# Designing a minibinder against formylmethanofuran dehydrogenase subunit D

The target is formylmethanofuran dehydrogenase subunit D, or possibly one domain of it.

Target sequence: MTLNAILITGRTINQGATIENKTSSDYQEATAYCELNPKDIGILGISPGSRVLVKTDHGDVVVKLKENIGNPDGMAFIPMGPWANAVVDPDTKGCGMPGFKGIPARIEPTDKKVLLMKELIARYK

Starting binder: SEVEEYLASLSADERDLLYRMADEVYRDARAGELTSIDPNLTLEQFYEKHGDSFVRWFARMMQ

Computed backbone of the complex, before any changes:
């Protein structure tokens, strides 16, 4: 099942704690996810922790699904970072900044792997 | 309420950003482009149903 949503990116507390080692597994866990509320996760028909493919006009990326009851219906959130950069406007990169706009996104379950940061960088050089 | 207190605390620029984001979501919902939001809501119904959660999420994002 595909979910059509508005994607927003922004900085998180956990990513701030791990930013000194952007290649660490802790940094990847703090940034390589997409948050949705329980209702929107139910539309996808999968469990939190499953992998999703997020597609926008700017690209696509595979991340893990994370539940956040605080998200509004129809809003998807990916922390600012290498995985979010695959699906945002490369010129602005400013989805979490004043004046930013939400990005239309299609989100669907996938069996594809979340790329390691090195793989992600190599793909989008 | 907590939402009302937060809204009262925003600068004019922050309030403008909040309403622009909400307006974008509402327009996409009206166009049938969002799976989980009723495309037939009036703007008033949209704010009544989704407004508090949108404000709370905005507050989280602006930290």
């Amino acid at each position: 099942m595909t979910l059509n949503a508005i994607l927003i990116t922004g900085r998180t507390i956990n990513q701030g704690a791990t930013i000194e080692n952007k290649t660490s597994s802790d940094y990847q866990e703090a940034t390589a996810y997409c948050e949705l509320n329980p209702k929107d996760i139910g539309i996808l028909g999968i469990s939190p922790g499953s992998r999703v493919l997020v597609k926008t006009d700017h690209g696509d990326v595979v991340v893990k699904l994370k539940e956040n009851i605080g998200n509004p219906d129809g809003m998807a959130f990916i922390p600012m970072g290498p995985w979010a950069n695959a699906v945002v406007d490369p010129d602005t990169k400013g989805c979490g900044m004043p004046g930013f706009k939400g990005i239309p996104a299609r989100i669907e379950p996938t069996d594809k792997k979340v790329l390691l940061m090195k793989e992600l960088i190599a793909r989008y050089k | 309420s907590e939402v009302e207190e937060y809204l009262a605390s925003l600068s004019a620029d922050e309030r403008d950003l909040l309403y622009r984001m909400a307006d974008e979501v509402y327009r996409d919902a009206r166009a049938g482009e969002l799976t989980s939001i009723d495309p037939n809501l009036t703007l008033e119904q949209f704010y009544e149903k989704h407004g508090d959660s949108f404000v709370r999420w905005f507050a989280r994002m602006m930290q």

All structures here are computer models, and every effect on binding is predicted from them rather than measured.

## Trial 1: L17Q

Q: The binder's L17, in helix 2, rests against target F100. What does L17Q do?

A: It is predicted to be tolerated, and the starting binder remains the working design. Glutamine leaves F100 for target P98, so this particular leucine contact appears replaceable.

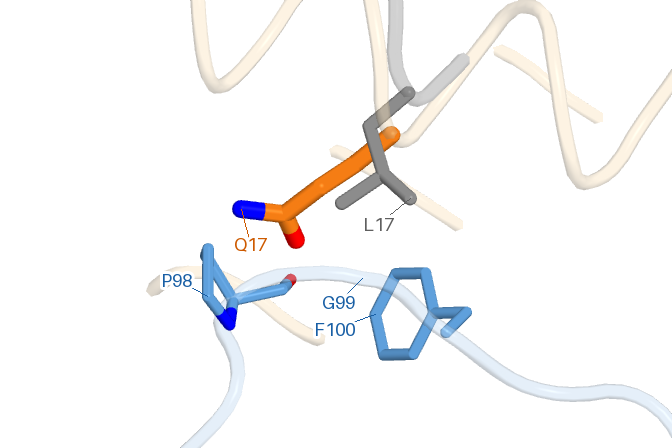
L17Q near target P98, G99 and F100, with the old side chain gray, the new one orange and target residues blue. In every panel, a dashed line is a polar contact in that particular model; some don't hold up in repeat predictions, and the text doesn't count them.

## Trial 2: T35L+I37K

Q: In the binder's loop, T35 touches target L3 and I43 and hydrogen-bonds to the backbone of N4, while I37 lies against target D73. How does T35L+I37K fare?

A: The pair is predicted to be severely damaging and is dropped. No reliable bound arrangement emerges. Losing threonine's hydroxyl may unsettle the pairing with N4, but the lysine could also be responsible.

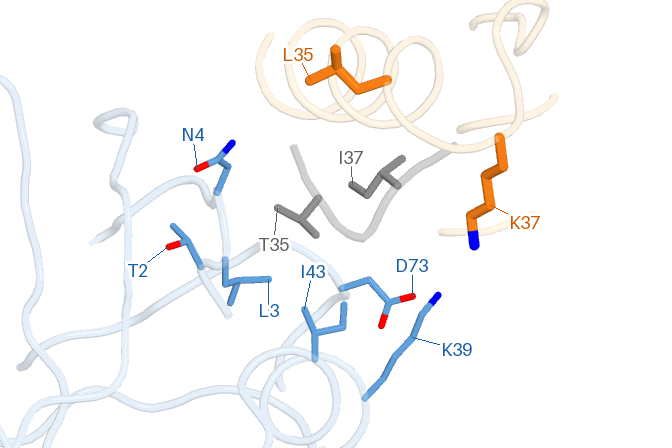
T35L+I37K laid onto the earlier design's pose, near target L3, N4, I43 and D73.

## Trial 3: R20Q+S36L

Q: Binder R20, in helix 2, has no lasting target contact. Loop residue S36 hydrogen-bonds to target K39, D40 and G74. What follows from R20Q+S36L?

A: The modelled interaction gets far weaker, and neither mutation is kept. The binder's placement becomes uncertain. S36L is the likelier cause, since it puts a bulky, nonpolar group into a polar site.

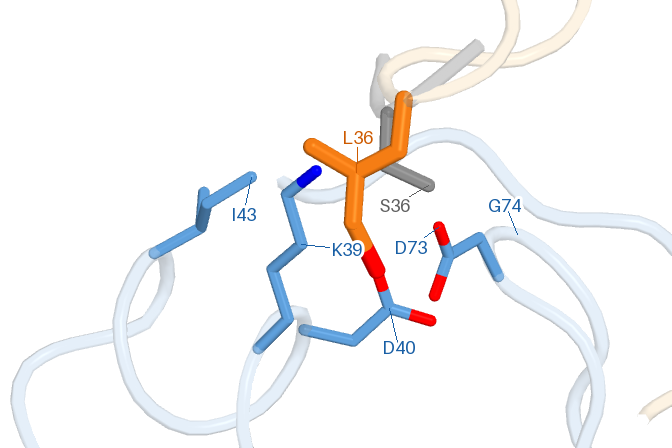
S36L beside target K39, D40 and G74.

## Trial 4: D28Y+E33M

Q: The binder's D28, in helix 2, meets target I6, and its loop residue E33 only grazes target N4. What about D28Y+E33M?

A: This is computed to be favorable and becomes the working design. Tyrosine keeps I6, and both new side chains reach target P104. Replacing two carboxylates with more hydrophobic groups probably suits this nonpolar strand surface, though their separate contributions are unknown.

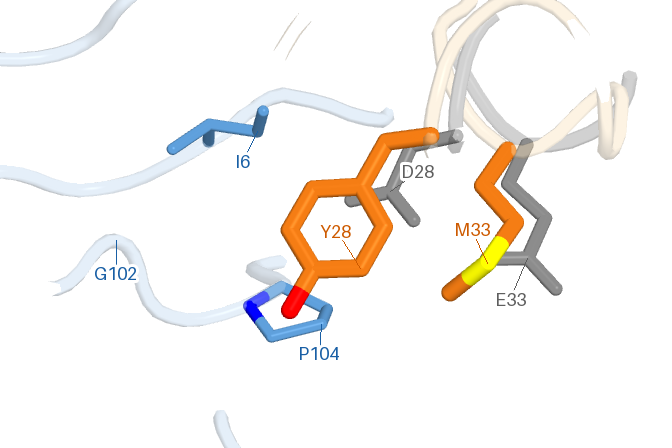
D28Y+E33M with target I6, G102 and P104.

## Trial 5: S36G

Q: Binder S36 bonds to target K39 through its backbone, and also to D40 and the backbone of G74. What happens with S36G?

A: The modelled interaction weakens, so serine stays. Glycine retains only the K39 bond. The serine hydroxyl likely anchors the loop through the other two, and glycine may also make the loop more flexible.

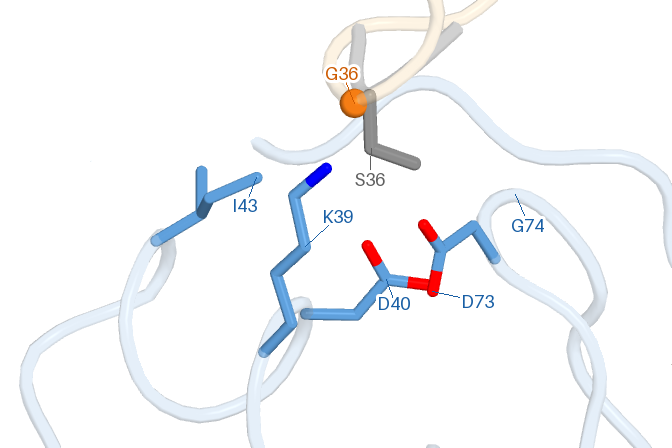
S36G next to target K39, D40 and G74.

## Trial 6: E24Q+F58R

Q: Binder E24, in helix 2, brushes target F100, K101 and G102, and F58, in helix 3, leans on F100. What is the effect of E24Q+F58R?

A: The pair is predicted to be tolerated, without displacing the working design. Q24 hydrogen-bonds to the G102 backbone, while R58 finds no steady partner. Binder M21 gains target I8 and M75, and binder R60 loses its bond to target N71. These gains and losses may cancel.

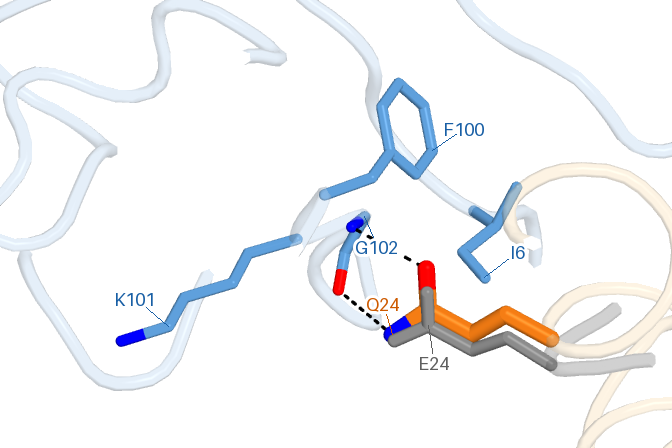
E24Q near target F100, K101 and G102.

## Trial 7: W57V

Q: From helix 3, the binder's W57 covers target I8, N71, P72 and M75. How does W57V change things?

A: It is computed to be unfavorable and is discarded. Valine reaches only P72. Nearby, binder R60 loses target N71 and binder M61 loses target F77. Valine is probably too small to fill this largely hydrophobic patch.

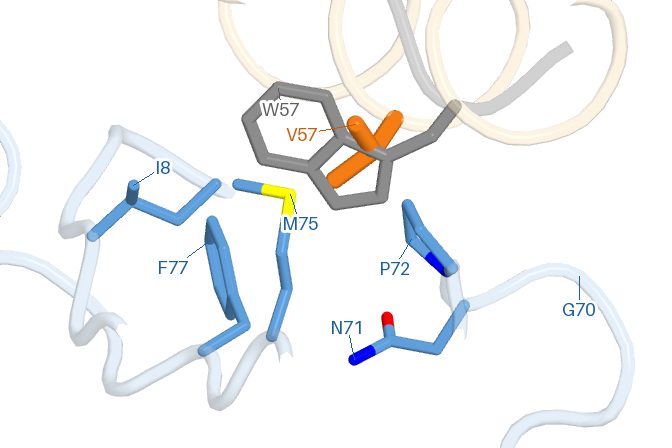
W57V among target I8, N71, P72, M75 and F77.

## Trial 8: Y28L+F58Y

Q: Binder Y28 sits on target I6 and P104, and binder F58 on target F100. Where does Y28L+F58Y lead?

A: The modelled interaction is about as strong as before, and the working design stands. Leucine keeps both I6 and P104, suggesting that position 28 can manage without a ring. Y58 has no consistent contact, and the binder's S53 and W57 lose target P72 and N71, respectively.

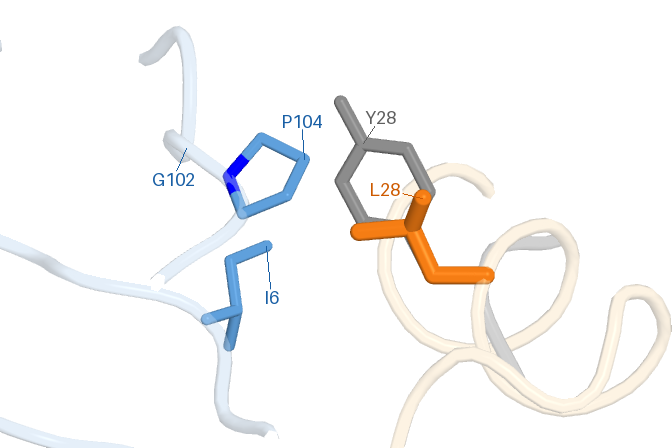
Y28L with target I6, G102 and P104.

## Trial 9: L34Y+S53Q

Q: The binder's loop residue L34 nestles against target A5 and I6, while S53, in helix 3, touches target P72. What comes of L34Y+S53Q?

A: The combination is computed to be highly unfavorable and is set aside. The model cannot place the binder with confidence. Both replacements are larger, so crowding is plausible at either site.

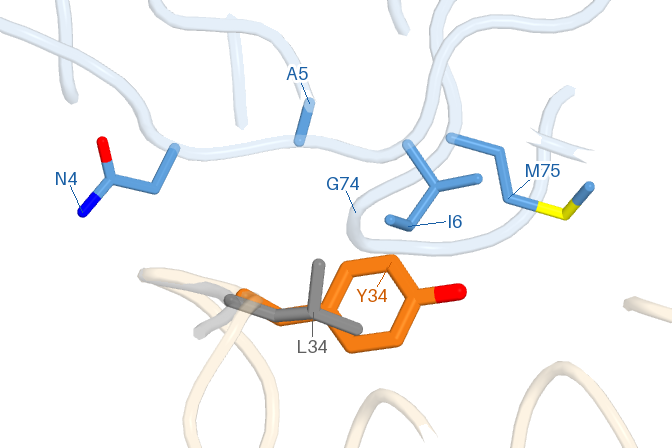
L34Y near target A5, I6, G74 and M75.

## Trial 10: S53P+R60S

Q: Binder S53 contacts target P72. Also in helix 3, R60 forms a salt bridge with target E35 and a hydrogen bond to N71. What does S53P+R60S do?

A: It is predicted to be tolerated, but is not carried forward. P53 only skims target G70 and P72, S60 makes no stable contact, and binder W57 loses N71. The salt bridge seems dispensable here, unless proline compensates in a way the contacts do not show.

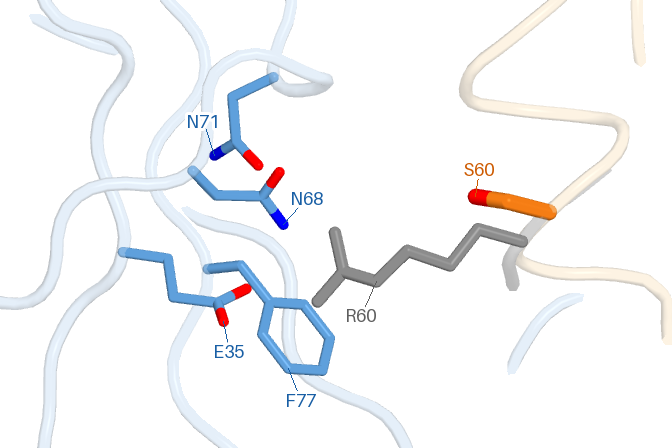
R60S near target E35, N68 and N71.

## Trial 11: E24L

Q: The binder's E24 lies lightly against target F100, K101 and G102. What is the result of E24L?

A: The modelled interaction hardly changes, and glutamate remains. Leucine settles against F100 and G102. With glutamine also accepted in trial 6, this position seems to accommodate both polar and nonpolar side chains.

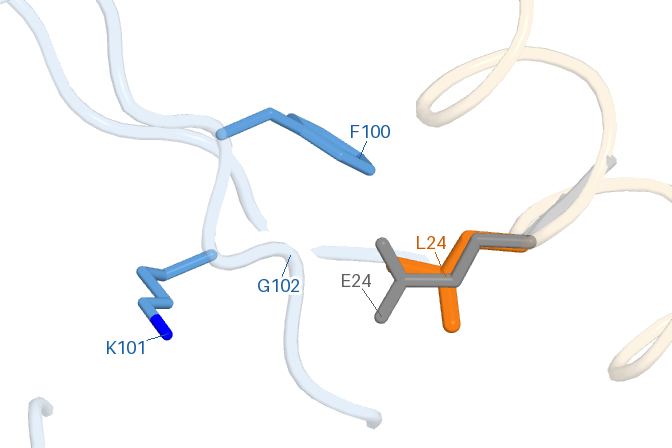
E24L beside target F100, K101 and G102.

## Trial 12: F58I

Q: Binder F58 packs against target F100. How does F58I fare?

A: This mutation is predicted to be damaging and is not kept. Isoleucine has no steady target contact. Losing the ring contact may contribute, but cannot be the whole explanation, since the variants in trials 6 and 8 lose it too at no clear cost.

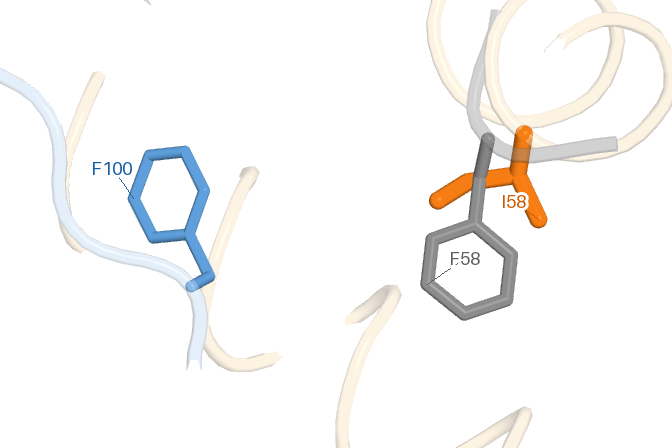
F58I and target F100.

## Trial 13: W57F

Q: The binder's W57 spans target I8, N71, P72 and M75. What happens with W57F?

A: The mutation is predicted to be advantageous and joins D28Y+E33M in the working design. Phenylalanine keeps I8, P72 and M75 and trades polar N71 for target F77. Its ring probably fits the hydrophobic patch better than tryptophan's, while supplying the bulk that valine lacks.

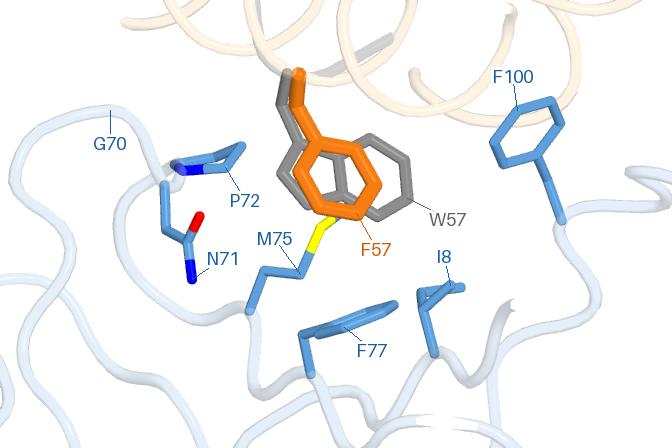
W57F among target I8, N71, P72, M75 and F77.

## Trial 14: F58Y

Q: With F57 in place, binder F58 still touches target F100. What does F58Y do by itself?

A: The modelled interaction gets weaker, so F58 is retained. Tyrosine shifts to target M97, as does binder M62, and binder L17 gains target P98. Binder M61 and M62 both lose F100. The added hydroxyl may disturb the cluster around F100, although the same mutation is tolerated in trial 8, alongside L28 and W57.

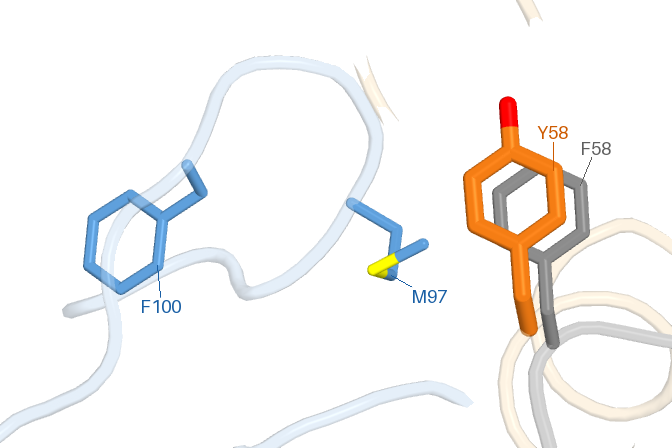
F58Y with target M97 and F100.

## Trial 15: L17Y

Q: Binder L17 lies against target F100. What is the effect of L17Y?

A: It is computed to be unfavorable, and leucine stays. Tyrosine contacts target G99 and F100 and hydrogen-bonds to their backbones. However, binder F58 and M62 lose F100, and binder E24 loses a bond it makes to target G102 in the working design. The large ring may displace its neighbors in a way that the slimmer glutamine does not.

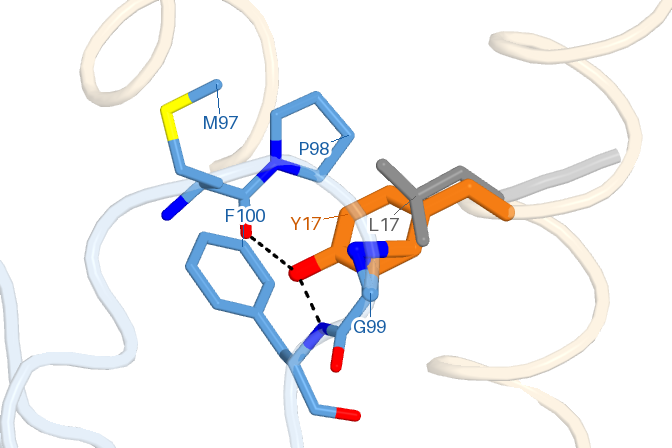
L17Y near target P98, G99 and F100.

## Trial 16: L34F+R60V

Q: Binder L34 touches target A5 and I6, and binder R60 pairs with target E35 and N71. What follows from L34F+R60V?

A: The pair is predicted to be very damaging and is dropped. F34 keeps A5 and I6 and adds target G74, while V60 has no lasting partner. Binder L17 slides from target F100 to P98, E24 loses target G102, and Y28 loses target P104. Since R60 is replaceable in trial 10, a ring at 34 may be shifting the binder, though valine's poor fit in helices could also matter.

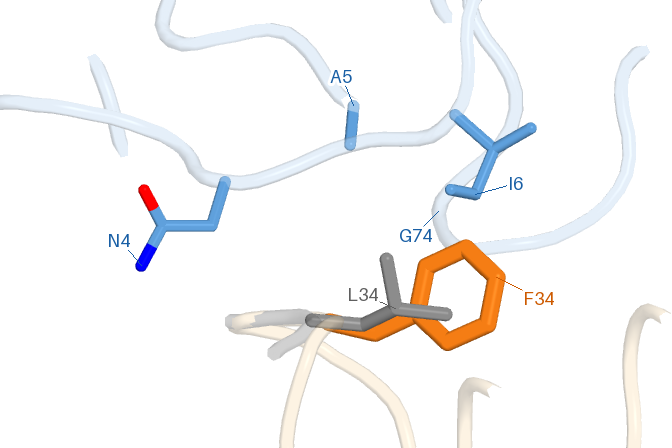
L34F beside target A5, I6 and G74.

## Trial 17: T35D+R60E

Q: The binder's T35 bonds to target N4 and contacts L3 and I43, and its R60 engages target E35 and N71. How does T35D+R60E turn out?

A: The modelled interaction becomes much weaker, leaving the working design unchanged. D35 keeps its bonds to N4 and adds another, but loses L3 and I43. E60 merely grazes target N68. Binder V25 and M62 gain target I6 and M97, respectively. Lost nonpolar packing at 35, repulsion between E60 and target E35, or both could explain the decline.

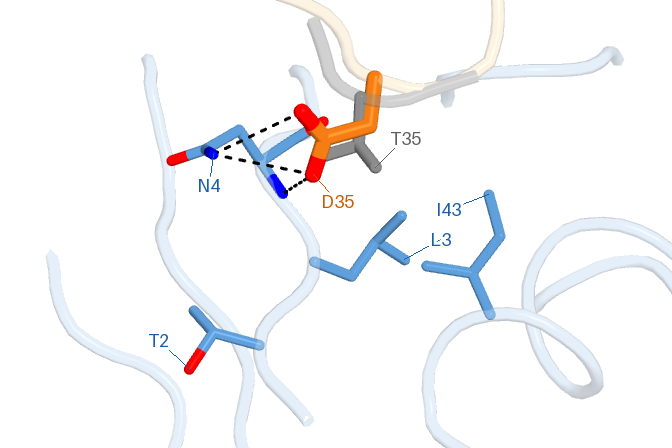
T35D near target L3, N4 and I43.

## Trial 18: S36Y

Q: Binder S36 hydrogen-bonds to target K39, D40 and G74. What does S36Y do?

A: It is computed to be strongly unfavorable, and serine is kept. The model gives no dependable binding geometry. Tyrosine has a hydroxyl too, but carries it on a long ring that probably cannot fit where serine does.

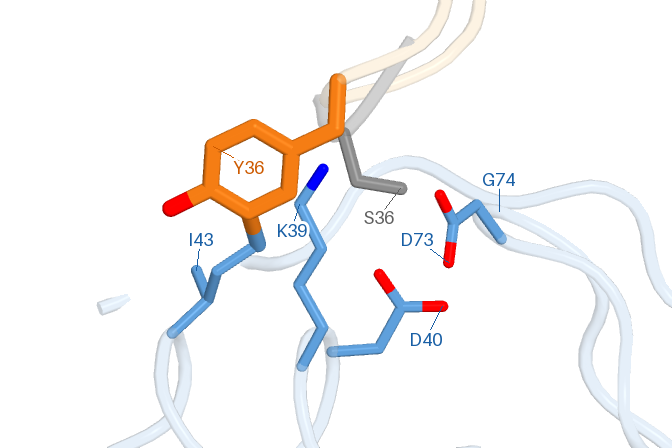
S36Y with target K39, D40 and G74.

## The resulting design

The best design overall carries D28Y+E33M+W57F. Its interface is modelled with confidence, and its predicted binding is far better than that of the starting binder.

Final binder: SEVEEYLASLSADERDLLYRMADEVYRYARAGMLTSIDPNLTLEQFYEKHGDSFVRFFARMMQ

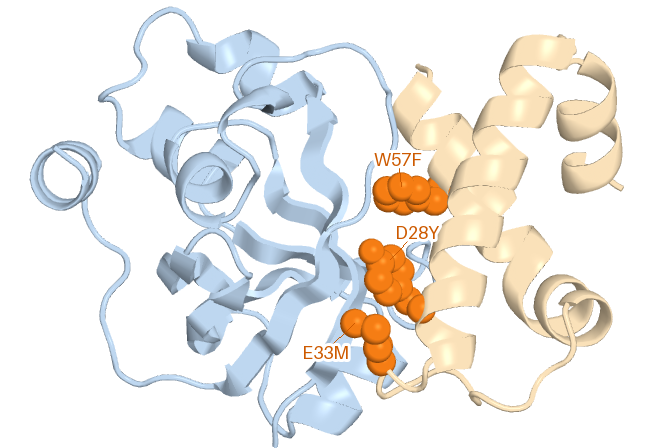
The final complex, with the target pale blue, the binder pale orange and the side chains that differ from the start as orange spheres.

## What this target wants from a binder

The predictions favor keeping the binder's loop at positions 34 to 36 intact. Position 36 suits a small hydroxyl side chain that bonds to target D40 and G74, while glycine and bulky residues do worse. T35 combines hydrogen bonds to target N4 with packing on L3 and I43, and L34 covers target A5 and I6. Rings at 34, and leucine or aspartate at 35, look risky, although each is tested only with a second mutation.

On either side of the loop, the predictions favor hydrophobic contact of the right size. Tyrosine or leucine at binder position 28, together with M33, covers target I6 and P104. At 57, phenylalanine suits target I8, P72, M75 and F77 better than tryptophan, and valine is the poorest of the three.

Around target F100, the models favor retaining binder F58 and avoiding tyrosine at 17. Position 24 is permissive. The binder's R60 salt bridge may be optional, but an acidic residue facing target E35 is suspect. Extra hydrogen bonds bring no predicted benefit in the variants that give up nonpolar packing along the way.